Client: Which surface does this nanobody cover on its target, a transcriptional regulator from Verrucomicrobiota?
The target sequence, possibly a single domain, is MALTRDYKETVVARIQRDPKFARLFYAGAIEMLLEGDTAGGLSRLRDLVHAEITFKELARQTGLGEKTLHRMLHRKGNPTARNLGLIVKRIGEDLGITPRVEVGAAR
The starting nanobody is QVQLQESGGGLVQAGGSLRLSCAASGSISRFNMLDWDRQAPGKQRELVATITSGGMTAYADSVKGRFTISRDNAKNTVYLQMNSLKPEDTAVYYCNAYRIYWDGSSDDYWGQGTQVTVSS

The two are predicted to dock like this:
Amino acid sequence: MALTRDYKETVVARIQRDPKFARLFYAGAIEMLLEGDTAGGLSRLRDLVHAEITFKELARQTGLGEKTLHRMLHRKGNPTARNLGLIVKRIGEDLGITPRVEVGAAR
Amino acid sequence: QVQLQESGGGLVQAGGSLRLSCAASGSISRFNMLDWDRQAPGKQRELVATITSGGMTAYADSVKGRFTISRDNAKNTVYLQMNSLKPEDTAVYYCNAYRIYWDGSSDDYWGQGTQVTVSS
């Protein structure tokens, strides 16, 4: 089926066409990072950058190299807390929202 | 199919508080995201607050620090606590529930809205 690539590609396209899905995907990235699933969280942030900002524009805004940003958001990447915070903040600004996290008691 | 019904709107003086409720006809725990939006006369509908099934919340800059979204899954109800109300908050407030399915489709339910009027 000539649609195999198009059928499988769709996360970026879905983020672009559905603002509610985009917000949910953003929230999911943050939740993954807070739960220690770094690979999952970084992968979602990568998709959000592709869909909402572009790596070229993010590089311009942060002063970081485009290839460096790709490496940071690779599933095995290890961005600094500063750079991760900047990226998360920039995506939230593009979506027009500020996330709030409440810490609940375990147990 | 889920029905959403907002309540708690009304007339309030600037600086005052209101709590909006959104009652769902079914379980709200099934939704990935629950929102409050608002629409003032002559303006486009805008997001006010959102809460995910994981409990993360987010707010528009215009209401941050004054409004709090919450939910009670046992009562199938979403709340918007609105404090320090300003005349600019005057609008119809709408509840929204969003559910994504694993096949990529989604459901998007809206209430009919409740009027909030903030007098100077």

Consultant: It covers a helical face and a neighbouring strand. CDR1 and CDR3 meet the target's helices from Arg14 to Leu24, while CDR2 reaches Ala27, Ile30 and Glu31 and pairs with the strand at Thr98 and Arg100. Numbering is sequential along each chain, with no antibody scheme. All structures and binding effects here come from calculation, not experiment.

Client: Taking the best design so far as the template, what does p.Ala58Lys do to the binder?

Consultant: It is predicted to destabilize the complex severely. Ala58, in CDR2, rests against the target's Ile97, and the lysine variant cannot be placed reliably. A charge probably suits this nonpolar spot poorly.

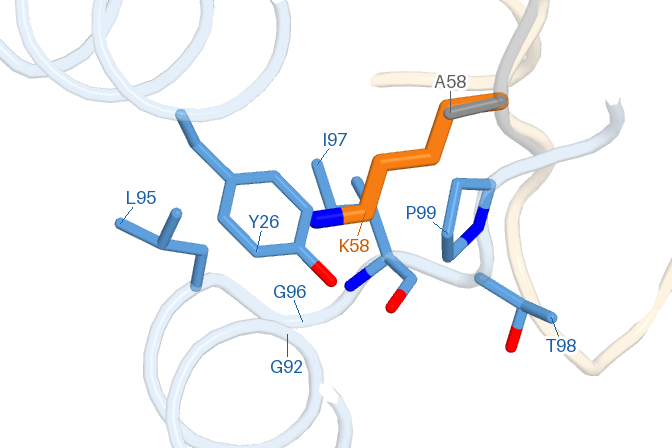
Close-up of p.Ala58Lys laid onto the template's pose near target Tyr26, Ile97 and Pro99, with the old side chain gray, the new one orange and target residues blue. Here and below, any dashes link polar atoms that lie close in one sampled model; some don't hold up in repeat predictions, and the text doesn't count them.

Client: And p.Tyr101Pro, in CDR3?

Consultant: Predicted binding is much weaker. Tyr101 only grazes the target's Arg14, so its contacts don't explain why the pose becomes uncertain. Proline may restrict the loop's shape.

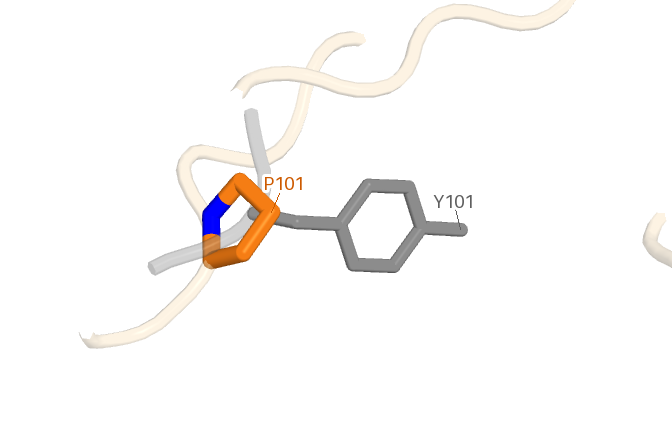
Close-up of p.Tyr101Pro, with no target residue near enough to draw.

Client: What about p.Asn32Phe + p.Thr57Gly?

Consultant: The pair is predicted to weaken binding greatly, leaving no dependable pose. In the template, CDR1's Asn32 lies against target Leu24, and CDR2's Thr57 pairs backbones with target Arg100. Phenylalanine could crowd the first site, or glycine could loosen the second.

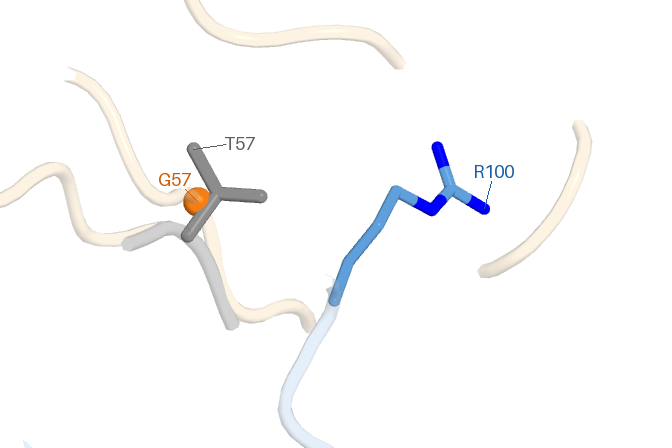
Close-up of p.Thr57Gly laid onto the template's pose, beside target Arg100.

Client: How does p.Ala58Ser fare?

Consultant: It is predicted to destabilize the complex sharply, and the binder's placement is unresolved. Serine is hardly larger than alanine, which suggests that polarity beside the target's Ile97 is the trouble, as with lysine.

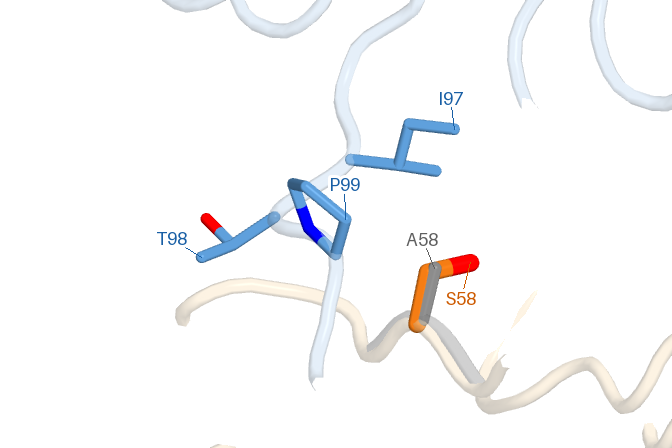
Close-up of p.Ala58Ser laid onto the template's pose, near target Ile97, Thr98 and Pro99.

Client: What happens with p.Gly55Glu + p.Asn96Gln?

Consultant: A large loss of binding is predicted, with no trustworthy pose. Gly55, in CDR2, has no steady target contact, while CDR3's Asn96 hydrogen-bonds to target Lys20. The longer glutamine might misplace that bond, but the added charge could equally be responsible.

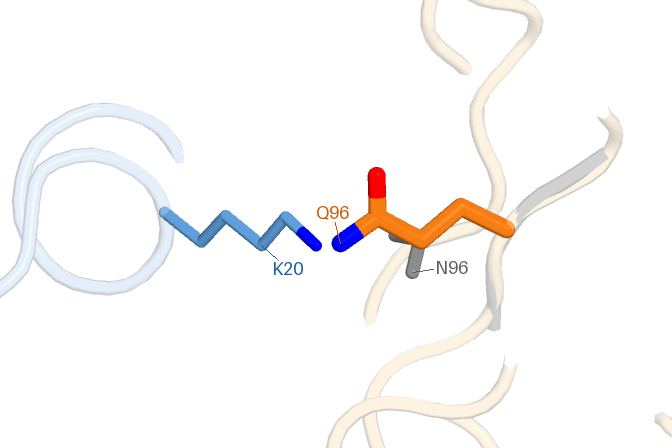
Close-up of p.Asn96Gln laid onto the template's pose, beside target Lys20.

Client: And p.Asp35Tyr + p.Ser106Asp?

Consultant: This variant is predicted to destabilize the complex heavily, and its position is uncertain. Tyrosine cannot replace the salt bridge from CDR1's Asp35 to target Arg23. However, CDR3's Ser106 skims target Arg14 and Asp18, so an aspartate there might also meet repulsion from Asp18.

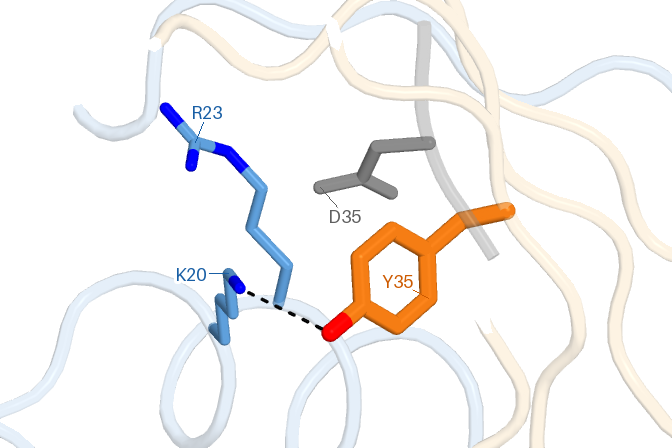
Close-up of p.Asp35Tyr with target Lys20 and Arg23.

Client: What does p.Met33Ile + p.Thr57Ser give?

Consultant: It is predicted to strengthen binding and becomes the template. In CDR1, Met33 lies against target Lys20 and Arg23, whereas Ile33 meets Lys20 and Leu24, a plausible partner for a branched hydrocarbon. Ser57 keeps the backbone pairing with target Arg100 and adds a hydrogen bond to that backbone, though binder Met56 loses touch with Ile30. Either mutation could supply the gain.

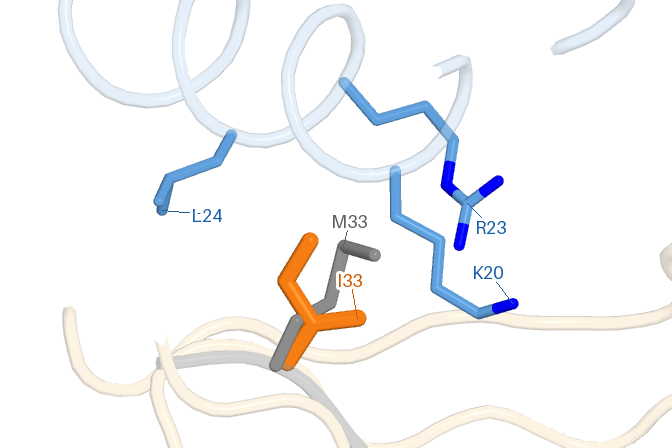
Close-up of p.Met33Ile with target Lys20, Arg23 and Leu24.

Client: What about p.Ile100Ala, in CDR3?

Consultant: It is predicted to stabilize the complex and is carried forward. Alanine still touches the target's Phe21, and the backbones of binder Gly104 and Ser105 gain hydrogen bonds to Arg17 and Arg14, respectively. A bond from framework Thr68 to target Arg100 disappears. The smaller side chain may let the loop settle against the helix.

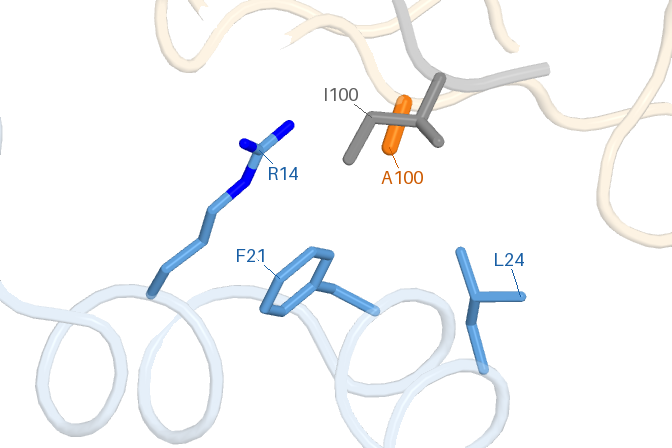
Close-up of p.Ile100Ala with target Arg14, Phe21 and Leu24.

Client: And p.Asn32Gly + p.Ser106Phe?

Consultant: Together they are predicted to weaken binding substantially. Gly32 retains only a glancing contact with target Leu24, where asparagine sits firmly. Phe106 merely brushes Arg17 and Asp18, much as serine brushes Asp18. Lost packing with little in return is a possible explanation.

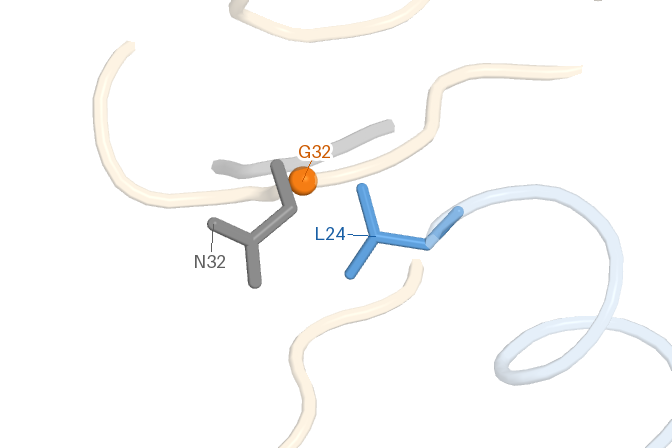
Close-up of p.Asn32Gly beside target Leu24.

Client: How does p.Ala100Glu compare with the template?

Consultant: Predicted binding falls steeply, and no pose is convincing. Ala100 faces the target's Phe21, with Asp18 nearby. Since both alanine and isoleucine are accommodated, a negative charge in those surroundings is the likely problem.

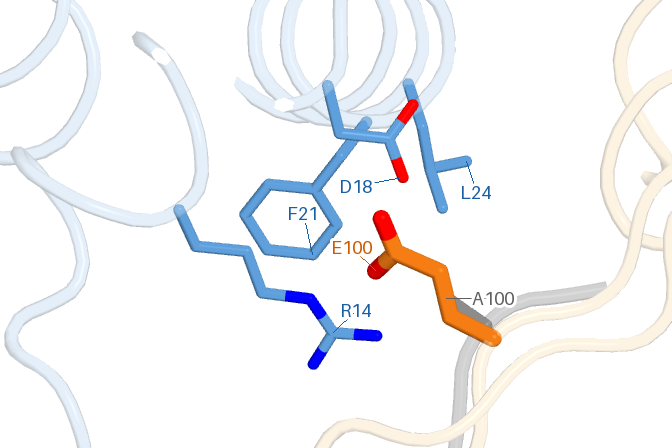
Close-up of p.Ala100Glu laid onto the template's pose, near target Arg14, Asp18, Phe21 and Leu24.

Client: What about p.Ala58Phe + p.Tyr98Asn?

Consultant: The combination is predicted to destabilize the complex. Phe58 reaches beyond target Ile97 to Tyr26, Ala27 and Pro99. In CDR3, however, Tyr98 hydrogen-bonds to target Asp18 and lies against Asp18, Lys20 and Phe21, while Asn98 keeps only Lys20. Binder Trp102 takes over contact with Phe21 from Ala100, and the salt bridge from binder Asp108 to Lys20 is lost. The CDR3 losses may outweigh any benefit from phenylalanine.

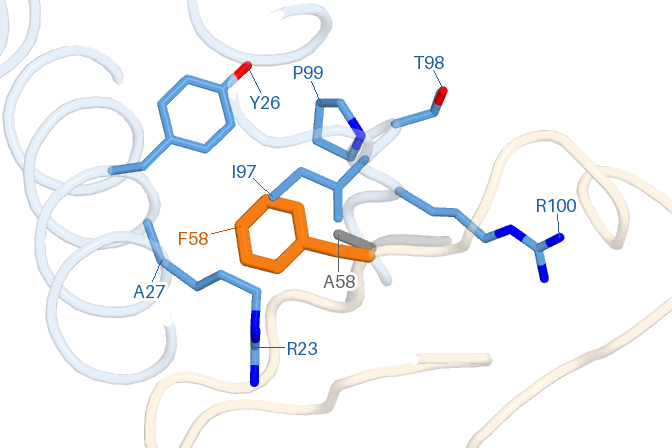
Close-up of p.Ala58Phe with target Tyr26, Ala27, Ile97 and Pro99.

Client: And p.Gly54His + p.Tyr98His?

Consultant: They are predicted to weaken binding drastically, with the pose left in doubt. The backbone of CDR2's Gly54 hydrogen-bonds to target Arg107, and a side chain might disturb that geometry. Histidine at 98 may also be too short to reach target Asp18 as tyrosine does.

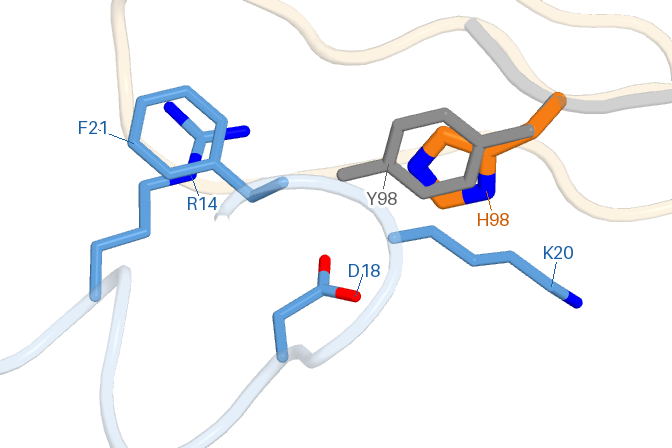
Close-up of p.Tyr98His laid onto the template's pose, near target Asp18, Lys20 and Phe21.

Client: What does p.Ala58Leu do?

Consultant: It is predicted to stabilize the complex, so it joins the template. Where alanine touches only target Ile97, leucine also meets Arg23, Tyr26 and Pro99, and binder Thr68 regains its bond to Arg100. Leucine appears to fill a largely nonpolar pocket between helix and strand, consistent with the poor predictions for lysine and serine.

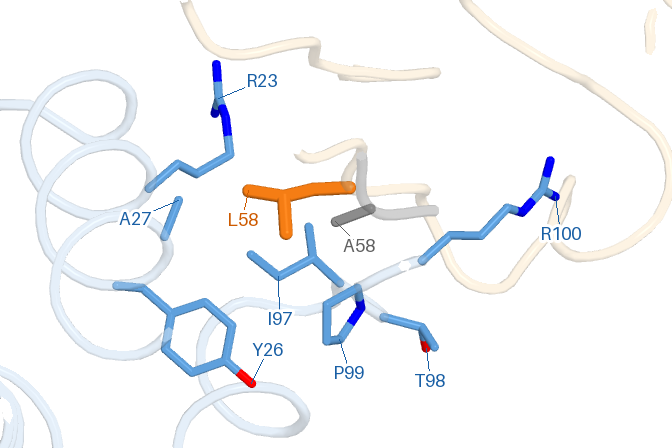
Close-up of p.Ala58Leu with target Arg23, Tyr26, Ile97 and Pro99.

Client: How about p.Ser57Tyr + p.Tyr59Leu, both in CDR2?

Consultant: Weaker binding is predicted. Both positions keep their backbone bonds to the target strand, and Tyr57 adds contact with Arg100 and Glu102. But Leu59 lacks the contact Tyr59 makes with Arg100, and binder Thr68 loses its bond to that arginine. A ring at 57 apparently cannot stand in for one at 59.

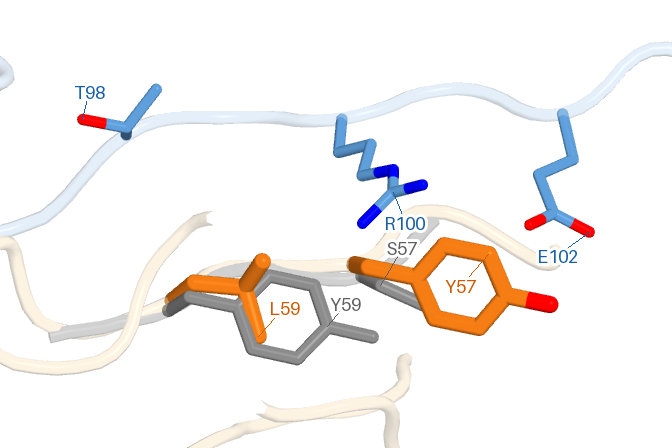
Close-up of p.Ser57Tyr + p.Tyr59Leu with target Thr98, Arg100 and Glu102.

Client: And p.Gly55Leu + p.Met56Val?

Consultant: This pair is predicted to strengthen binding and forms the new template. Unlike glycine, Leu55 engages the target, bonding through its backbone to Glu31 and to the backbone of Glu102. Val56 keeps methionine's contacts with Ala27 and Ile30, and adds packing and a backbone hydrogen bond to Glu31. Binder Asp108 loses its salt bridge to Lys20. Valine's preference for strands may help extend the pairing, though neither mutation is isolated.

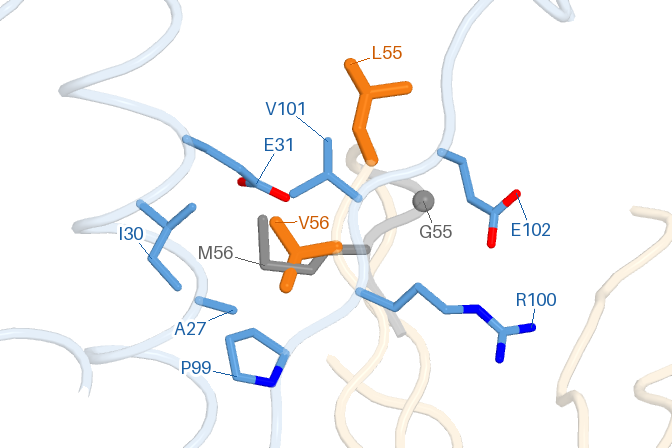
Close-up of p.Gly55Leu + p.Met56Val with target Ala27, Ile30, Glu31 and Glu102.

Client: What happens with p.Val56Lys?

Consultant: It is predicted to destabilize the complex markedly, and the binder has no reliable placement. Although target Glu31 is close, Val56 also nestles against Ala27 and Ile30. That patch accepts methionine or valine and probably resists burying a charge.

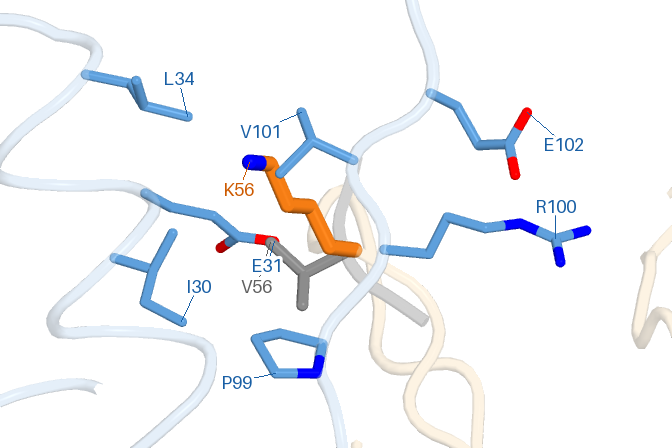
Close-up of p.Val56Lys laid onto the template's pose, near target Ile30, Glu31 and Leu34.

Client: And p.Thr52Ile + p.Tyr98Leu?

Consultant: They are predicted to weaken binding considerably, without a credible pose. Each removes a hydroxyl from a hydrogen-bonding residue: CDR2's Thr52 bonds to target Glu31, and Tyr98 to Asp18. Either acid could be left without its partner, and tyrosine's packing against Asp18 and Lys20 may suffer too.

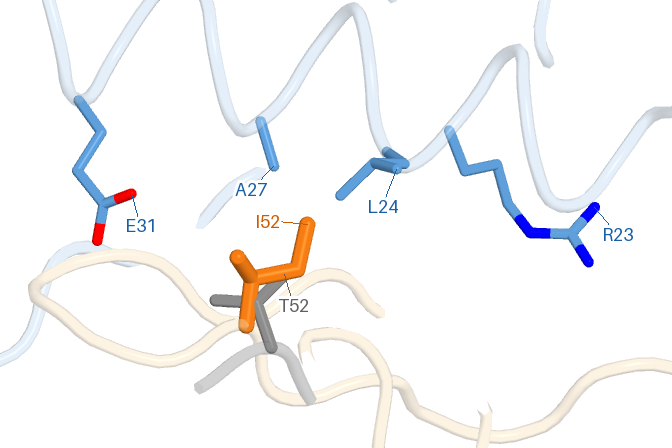
Close-up of p.Thr52Ile with target Arg23, Leu24, Ala27 and Glu31.

Client: Which design comes out best overall?

Consultant: The template carrying p.Met33Ile + p.Gly55Leu + p.Met56Val + p.Thr57Ser + p.Ala58Leu + p.Ile100Ala. It is predicted to bind far more strongly than the starting nanobody, and its interface is modelled with confidence.
Its sequence is QVQLQESGGGLVQAGGSLRLSCAASGSISRFNILDWDRQAPGKQRELVATITSGLVSLYADSVKGRFTISRDNAKNTVYLQMNSLKPEDTAVYYCNAYRAYWDGSSDDYWGQGTQVTVSS

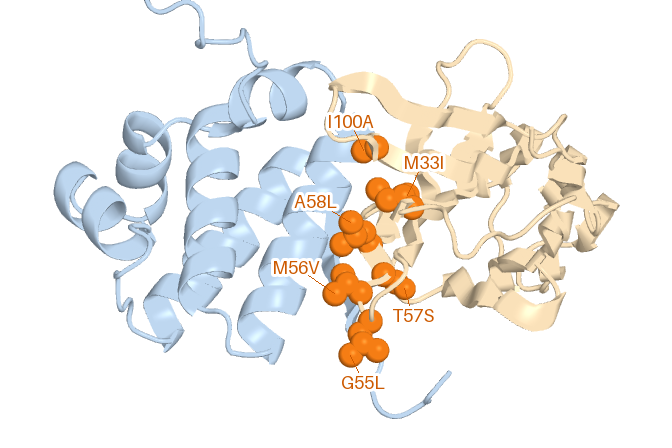
The whole final complex, with the target pale blue, the binder pale orange and side chains that differ from the start as orange spheres.

Client: So what does this target want from a binder?

Consultant: The predictions favor a CDR2 that pairs backbones with the target strand at Thr98, Arg100 and Glu102 while setting nonpolar side chains against the helix. Single mutations support leucine at binder position 58, in the pocket by Tyr26, Ile97 and Pro99, and a small alanine at 100, against Phe21. Ile33, Leu55, Val56 and Ser57 are favored too, though only as members of pairs.

The predictions also favor keeping the binder's Asp35 for target Arg23, Thr52 for Glu31, Tyr98 for Asp18, Tyr59 for Arg100 and Asn32 for Leu24. That evidence is less direct, because each is replaced only alongside another mutation. They disfavor lysine at 56 or 58, serine at 58, glutamate at 100 and proline at 101.